# Side-chain swaps in a nanobody against a transcriptional regulator

The target is a transcriptional regulator, or possibly one domain of it: MSNLLLTKVAQKRGSRAGGELVEVLQSIGVQRNYALVLTSLSADDWTDSTNLQKSCGLRQPEVSVAIRELLEGEMVEVEPQRNGQRGRPRHMYRLKGGLFEIIKPYVDEAEAELKKLEGNLSRLNEVSEALANNATS

The starting nanobody binder, numbered sequentially like the target: EVQLVESGGGLVQAGGSLRLSCAASGSFFSVSNLGWYRQAPGKQRVVVASITWKGRITYSNSVKGRFTISRDNAKNTVYLQMNSLKPEDTAVYYCWLRPLFGPEYWGQGTQVTVSS

Structure prediction before any mutation:
Amino acid sequence: MSNLLLTKVAQKRGSRAGGELVEVLQSIGVQRNYALVLTSLSADDWTDSTNLQKSCGLRQPEVSVAIRELLEGEMVEVEPQRNGQRGRPRHMYRLKGGLFEIIKPYVDEAEAELKKLEGNLSRLNEVSEALANNATS
Amino acid sequence: EVQLVESGGGLVQAGGSLRLSCAASGSFFSVSNLGWYRQAPGKQRVVVASITWKGRITYSNSVKGRFTISRDNAKNTVYLQMNSLKPEDTAVYYCWLRPLFGPEYWGQGTQVTVSS
């Protein structure tokens, strides 16, 4: 999977290209709820759980689980609402960097798996050739 | 998919030590959260120790100072070093793994029995 493709798709959040980004993330093993939340967050703008529920089409528990995972992985940061503001306190969230930078550890693991499979196929070819040579020799 | 195989369980006298290992087959180990849970007879499964893919470690209060969780990403293996074992530590110990952005997986468990 090309780093250039991921970079281009990550830069087009919140559009029809955003829907394509979700599908691409799913194709490399990211569960849909995480893909939706990741693509709805940005490094530049703060947002809260209510806006995430709307933009992702997810319910509060689904958003809460995804945000908790991202916080645990240090992929998002939180800015709690200050005391004295109108209404209930709300936590605001944003990405700790660009989407590509955030998911690069995951992409690197996917690339490592691809290399492992390529090596296994090479070994299969070597073993198969050895067996064929023994049978004809 | 991920398969988990625990080893290192057994019978040990109180005060003794055991080291559990859990080898993961499959992908995404280095970006997985890992843990050990245990289930004593007649009780529910509870967390013993966990280590996130970023390396952050958490222990249950009952094992702090006696147990050490560690991970070796090169070997796709998580360990639980259990020292100063007590009869209360007797349980089936389960390896747990959750890849970043993915579902959780469980091992089949390994028995640890601590005799007086």

Every complex described here is a computer model, and every binding outcome is a prediction rather than a measurement.

## The CDR3 loop

What happens when the binder's Phe101 goes to Tyr and Gly102 to Ala? Phe101 sits in a largely hydrophobic target pocket of Val30, Tyr34, Leu38, Leu70, Met75, Ile103 and Tyr106, while Gly102 grazes the target's Gln31 and Tyr34. This step scores far below the starting design, which remains the baseline. Tyr101 keeps the pocket contacts and hydrogen-bonds to the backbone of target Ile102, but binder Leu100 loses target Tyr106. Burying a hydroxyl may be costly, though Ala102 could also contribute.

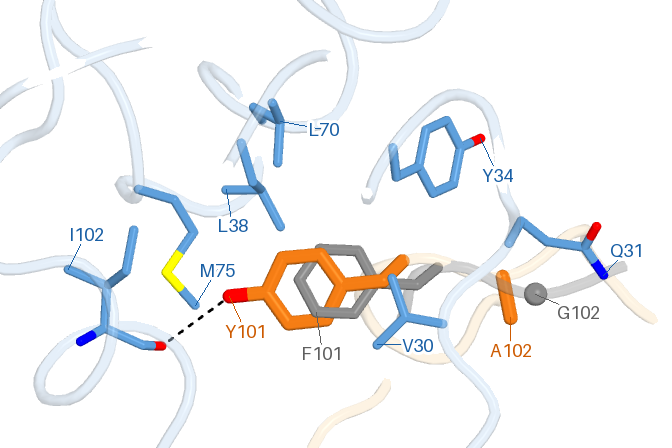
Phe101 to Tyr and Gly102 to Ala near target Val30, Tyr34 and Ile102, with old side chains gray, new ones orange and target residues blue. Here and below, any dashes link polar atoms that lie close in one sampled model; some don't hold up in repeat predictions, and the text doesn't count them.

How about the binder's Arg98 to Lys and Pro103 to Gly? Arg98 forms salt bridges with the target's Glu69 and Glu72, and Pro103 skims its Gln31. The pair is predicted to bind better and becomes the baseline. Lys98 trades the Glu72 bridge for a hydrogen bond to target Tyr34, and the backbone of binder Phe101 gains one to Glu69. The shorter lysine, the more flexible glycine or both may help the loop settle.

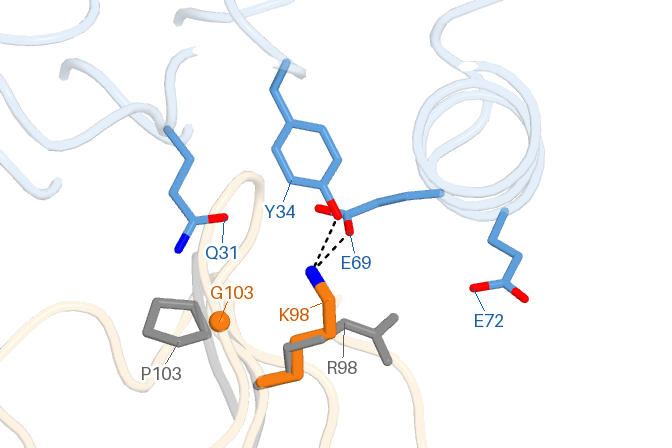
Arg98 to Lys and Pro103 to Gly beside target Gln31, Tyr34, Glu69 and Glu72.

What if the binder's Leu34 goes to Met, Lys98 to Arg and Gly102 to Thr? Leu34 has no lasting target contact, Lys98 holds the target's Tyr34 and Glu69, and Gly102 makes only glancing contacts. The result scores below the baseline. Arg98 regains target Glu72 but gives up Tyr34, while the other two add little. That hydrogen bond may be worth more than another salt bridge, but no swap is isolated.

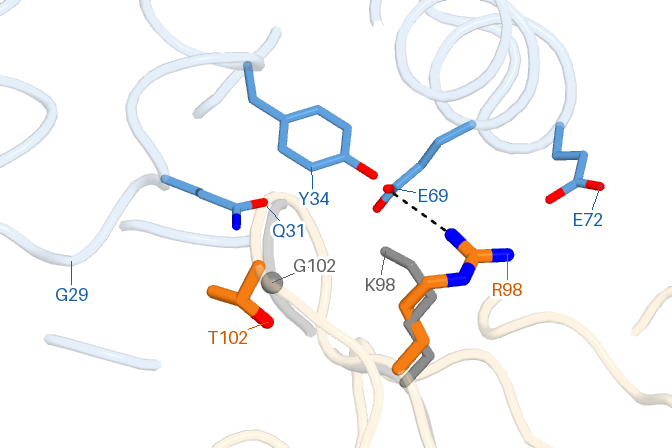
Lys98 to Arg and Gly102 to Thr near target Gln31, Tyr34, Glu69 and Glu72.

## The pocket and the helices around it

What comes of the binder's Ser27 to Asn, Leu100 to Ala and Phe101 to Val? Ser27 rests against target Glu113, Leu100 lies across target Glu69, Met75 and Tyr106, and Phe101 occupies the pocket. Predicted binding is far worse, and the model cannot place the binder reliably. Shrinking two adjacent hydrophobic side chains probably leaves too little to anchor CDR3.

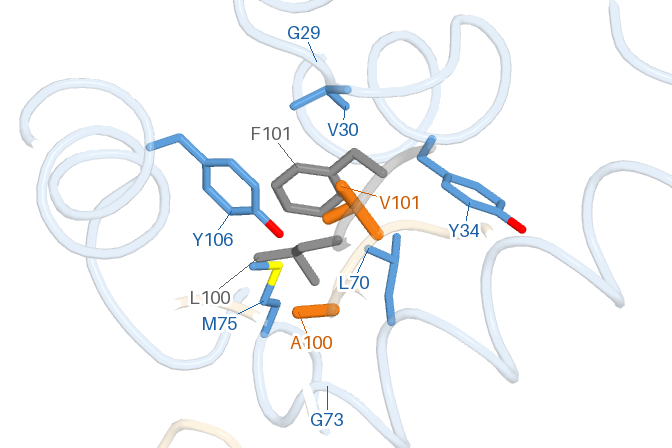
Phe101 to Val and Leu100 to Ala among target Val30, Tyr34, Leu70, Met75 and Tyr106.

How does the binder fare with Ser30 to Lys and Phe101 to His? Ser30 hydrogen-bonds to target Glu109, and Phe101 is the pocket residue. This step scores far below the baseline, with no trustworthy pose to inspect. Histidine keeps a ring, but a smaller, polar one that probably suits the oily pocket poorly. The effect of Lys30 cannot be separated out.

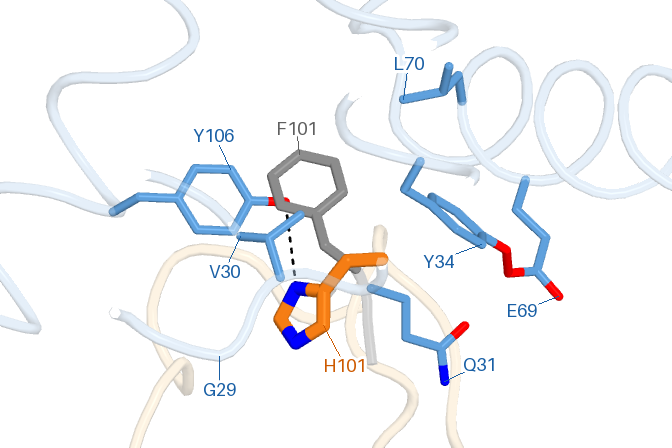
Phe101 to His near target Val30, Tyr34, Leu70 and Tyr106.

What does the binder's Gly102 to Gln do alone? The glycine only brushes the target's Gln31 and Tyr34. The swap scores above the baseline and is carried forward. Gln102 hydrogen-bonds to target Tyr106, and binder Asn33 picks up a hydrogen bond to target Glu72. Glutamine seems to offer both the reach and the polar tip needed to engage the pocket's rim.

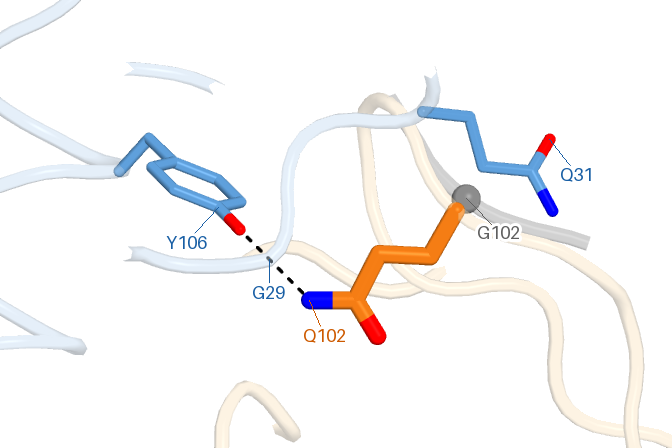
Gly102 to Gln with target Gly29, Gln31 and Tyr106.

What about the binder's Ser30 to Arg and Asn33 to Thr? The old residues hydrogen-bond to the target's Glu109 and Glu72, respectively. The design scores about level with the baseline, which stays. Arg30 forms a salt bridge with Glu109. Thr33 lets go of Glu72, which binder Thr52 and Arg56 now engage, so gains and losses may cancel.

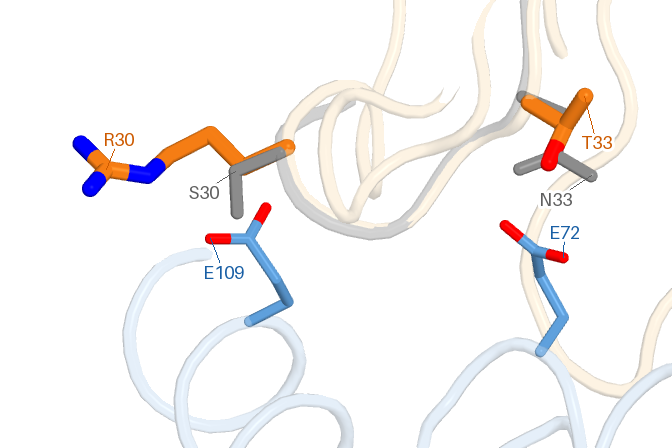
Ser30 to Arg and Asn33 to Thr beside target Glu72 and Glu109.

## CDR2 and the neighboring loops

What follows from the binder's Trp53 to Phe, Leu100 to Ser and Phe101 to Leu? Trp53 covers the target's Gly73, Met75 and Pro105, Leu100 lies by the pocket, and Phe101 reaches inside. The trio is predicted to bind far worse, and its placement is too uncertain to read contacts from. All three swaps remove hydrophobic bulk, which may be the shared problem.

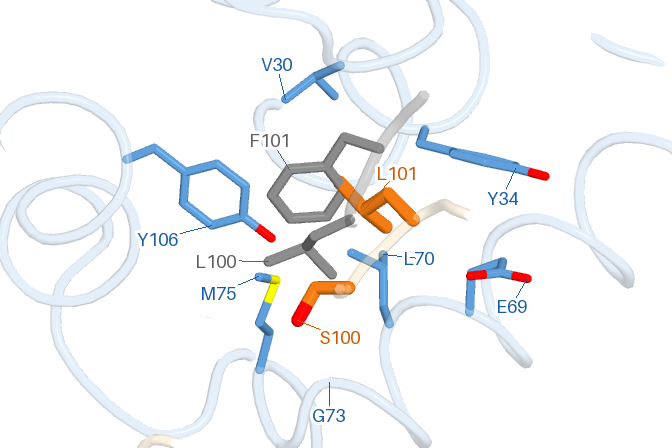
Phe101 to Leu and Leu100 to Ser near target Tyr34, Leu70, Met75 and Tyr106.

Where do the binder's Phe28 to Val and Lys54 to Arg lead? Phe28 lies along a target helix at Tyr106, Glu109 and Ala110, and Lys54 pairs with target Glu74. The step lands far below the baseline. Arg54 preserves the salt bridge, but Val28 retains only Tyr106, and binder Ser30 and Val31 both lose Glu109. The likelier culprit is valine, which appears too small to span the helix face.

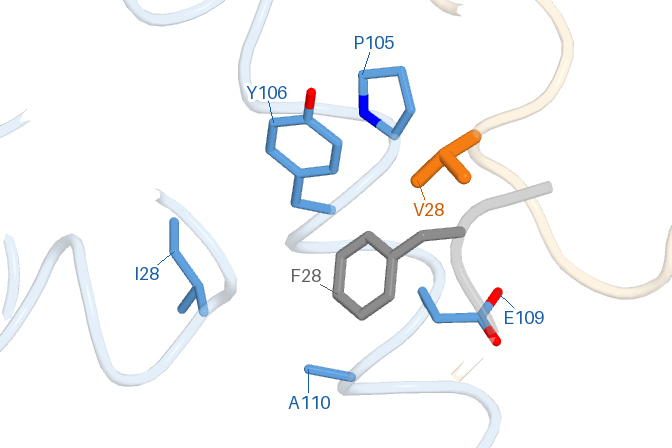
Phe28 to Val against target Tyr106, Glu109 and Ala110.

Does the binder's Arg56 to Met make a difference? In this baseline Arg56 has no persistent target contact. Predicted binding is essentially unchanged, and the swap is not kept. Met56 finds no partner either, which suggests this position contributes little.

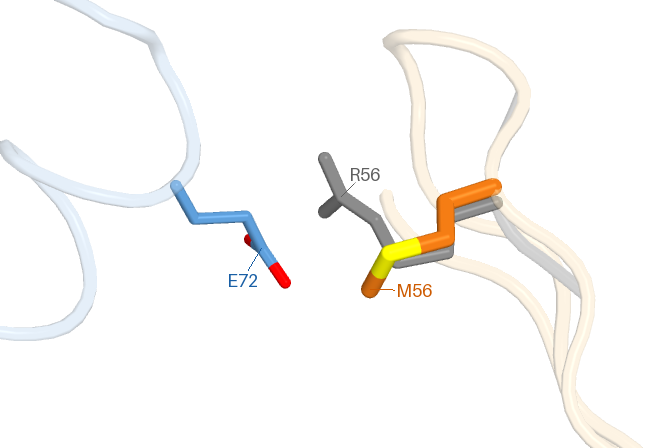
Arg56 to Met near target Glu72.

## CDR1 along the target helix

What if the binder's Phe29 goes to Leu, together with Ser30 to Arg and Asn33 to Thr? Phe29 just grazes target Glu109, Ser30 hydrogen-bonds to it, and Asn33 bonds to target Glu72. This combination is predicted to bind better, and all three swaps enter the baseline. The backbones of Leu29 and Arg30 both hydrogen-bond to Glu109, Thr33 has no stable contact, and binder Val31 gains target Tyr106. The other two swaps were neutral without it, so Leu29 appears to make the difference, perhaps by letting the loop lie closer to the helix.

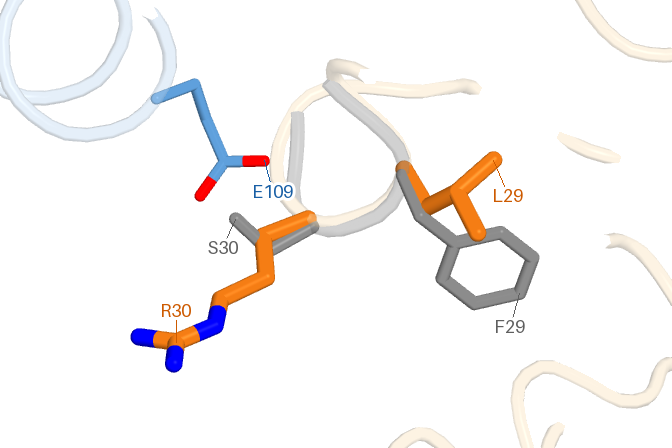
Ser30 to Arg and Phe29 to Leu beside target Glu109.

How do the binder's Gly26 to Ala and Phe28 to Leu play out? Gly26 skims target Glu113, while Phe28 now spans target Tyr106, Glu109, Ala110 and Glu113. Together they score far below the baseline. Ala26 has no regular partner, Leu28 merely brushes Glu109, and binder Leu29 loses its backbone bond. A few contacts appear elsewhere, but they apparently cannot replace the broad, flat ring.

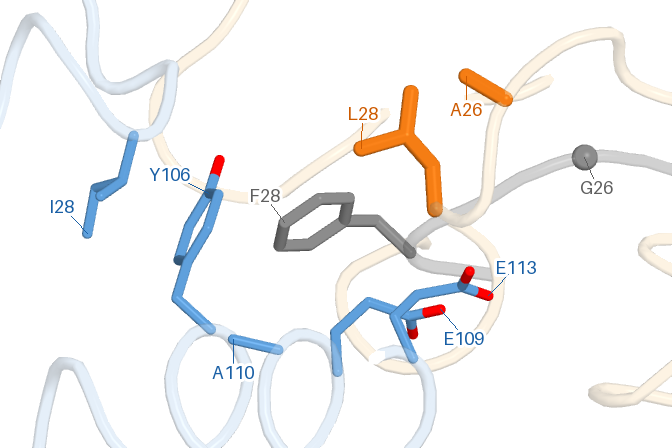
Phe28 to Leu and Gly26 to Ala along target Tyr106, Glu109, Ala110 and Glu113.

What is the effect of the binder's Phe28 to Val with Leu100 to Phe? Phe28 covers that same helix face, and Leu100 leans on target Tyr106. The prediction is for far worse binding. Val28 hardly reaches the target, while Phe100 meets its Glu69, Gly73 and Met75. The hydrogen bonds from binder Leu29 to target Glu109 and from binder Lys98 to target Tyr34 both vanish, so each swap may unsettle its own loop.

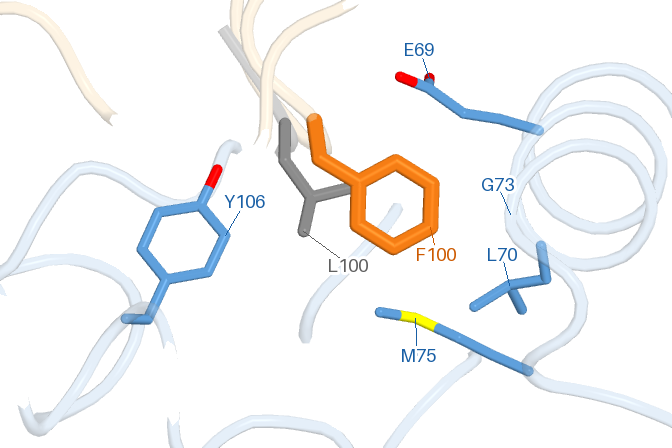
Leu100 to Phe among target Glu69, Gly73, Met75 and Tyr106.

And the binder's Gly26 to Val, Phe28 to His and Phe101 to Ile? Gly26 lies near target Glu113, Phe28 on the helix and Phe101 in the pocket. This design scores far below the baseline and yields no dependable pose. Replacing both phenylalanines plausibly weakens two anchors at once.

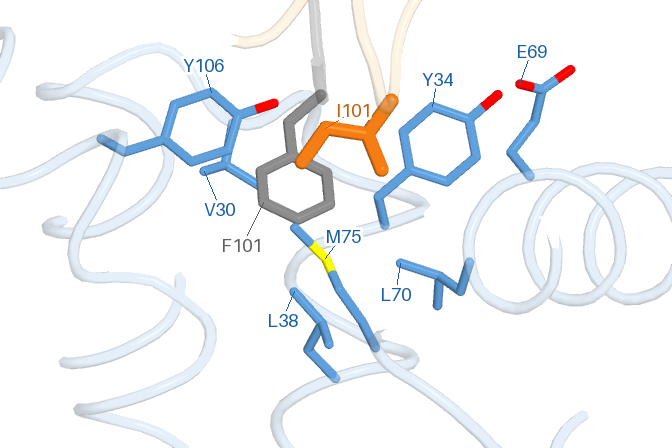
Phe101 to Ile near target Val30, Tyr34, Leu38, Leu70 and Met75.

## The pocket rim and the outer contacts

What results from the binder's Lys54 to Arg, Phe101 to Met and Gly103 to Leu? Lys54 bridges to target Glu74, Phe101 fills the pocket, and Gly103 skims target Gln31. The step is predicted to bind worse than the baseline. Arg54 keeps the bridge and Leu103 settles against Gln31, but Met101 misses target Met75 and Ile103, and binder Trp53 loses target Gly73 and Met75. Flexible, nonpolar methionine seems to be a partial stand-in for the ring.

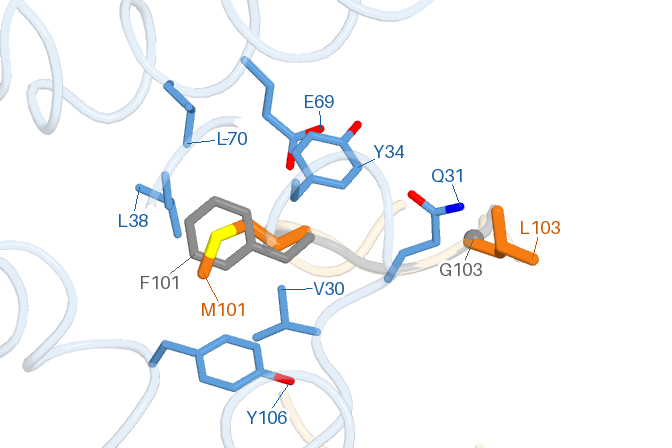
Phe101 to Met and Gly103 to Leu with target Val30, Gln31, Tyr34 and Leu70.

How does the binder respond to Leu100 to Phe and Gln102 to Ser? Both old residues touch target Tyr106, Gln102 through a hydrogen bond. The pair falls far below the baseline. Ser102 loses that bond, probably for lack of reach, and Phe100 again lies against target Glu69, Gly73 and Met75. Binder Lys98 loses target Tyr34 and binder Lys54 its salt bridge, hinting that the bulkier ring displaces its neighbors.

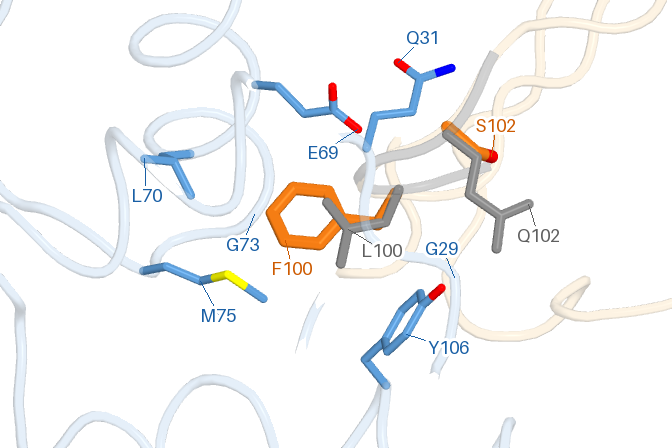
Leu100 to Phe and Gln102 to Ser near target Gln31, Glu69, Met75 and Tyr106.

What happens with the binder's Ser27 to Arg and Arg30 to Tyr? Ser27 touches target Glu113, and Arg30 lies against target Glu109 with a backbone hydrogen bond. Binding is predicted to be far worse. Arg27 moves to Glu109 and Tyr30 to target Pro105, while binder Phe28 loses target Ala110 and binder Leu29 its backbone bond. CDR1 seems to slip along the helix, though either swap could be responsible.

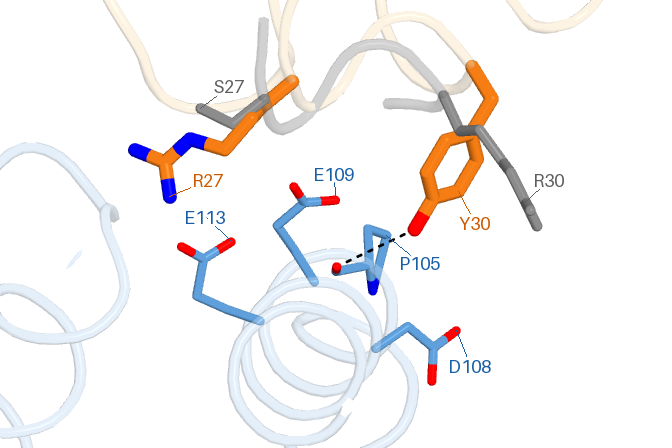
Arg30 to Tyr and Ser27 to Arg beside target Pro105, Glu109 and Glu113.

## The whole interface

The best design carries Phe29 to Leu, Ser30 to Arg, Asn33 to Thr, Arg98 to Lys, Gly102 to Gln and Pro103 to Gly. It scores far above the start, and its interface is modeled with confidence.

Its sequence is: EVQLVESGGGLVQAGGSLRLSCAASGSFLRVSTLGWYRQAPGKQRVVVASITWKGRITYSNSVKGRFTISRDNAKNTVYLQMNSLKPEDTAVYYCWLKPLFQGEYWGQGTQVTVSS

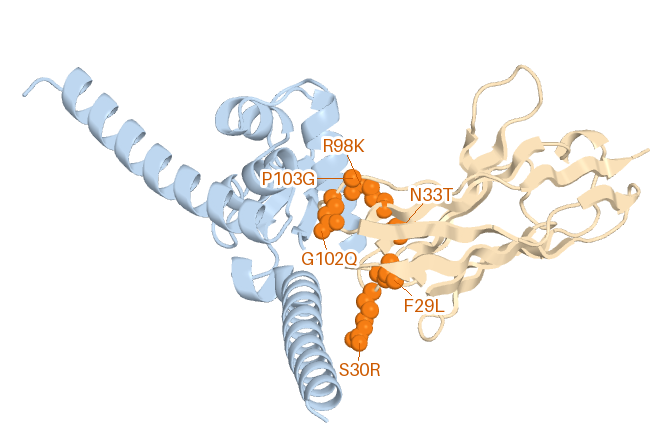
The final complex, with the target pale blue, the binder pale orange and side chains that differ from the start as orange spheres.

The predictions favor two aromatic anchors on the binder: Phe101 in the hydrophobic pocket, with its backbone bonded to the target's Gln31 and Glu69, and Phe28 flat on the helix from target Tyr106 to Glu113. Every design that replaces either scores lower, although always in the company of other swaps. Binder Leu100 and Trp53 add hydrophobic cover nearby.

Around these anchors, the models favor well-placed polar groups. Binder Lys98 reaches target Tyr34 and Glu69, the long binder Gln102 reaches target Tyr106, and binder Lys54 pairs with target Glu74. Leucine at binder position 29 appears to help the CDR1 backbone bond to target Glu109, while position 56 seems tolerant.

The predictions argue against polar or smaller side chains at the anchors, against shrinking or enlarging binder Leu100, and against swaps that pull CDR1 off its helix. Extra salt bridges alone bring no predicted gain in these steps.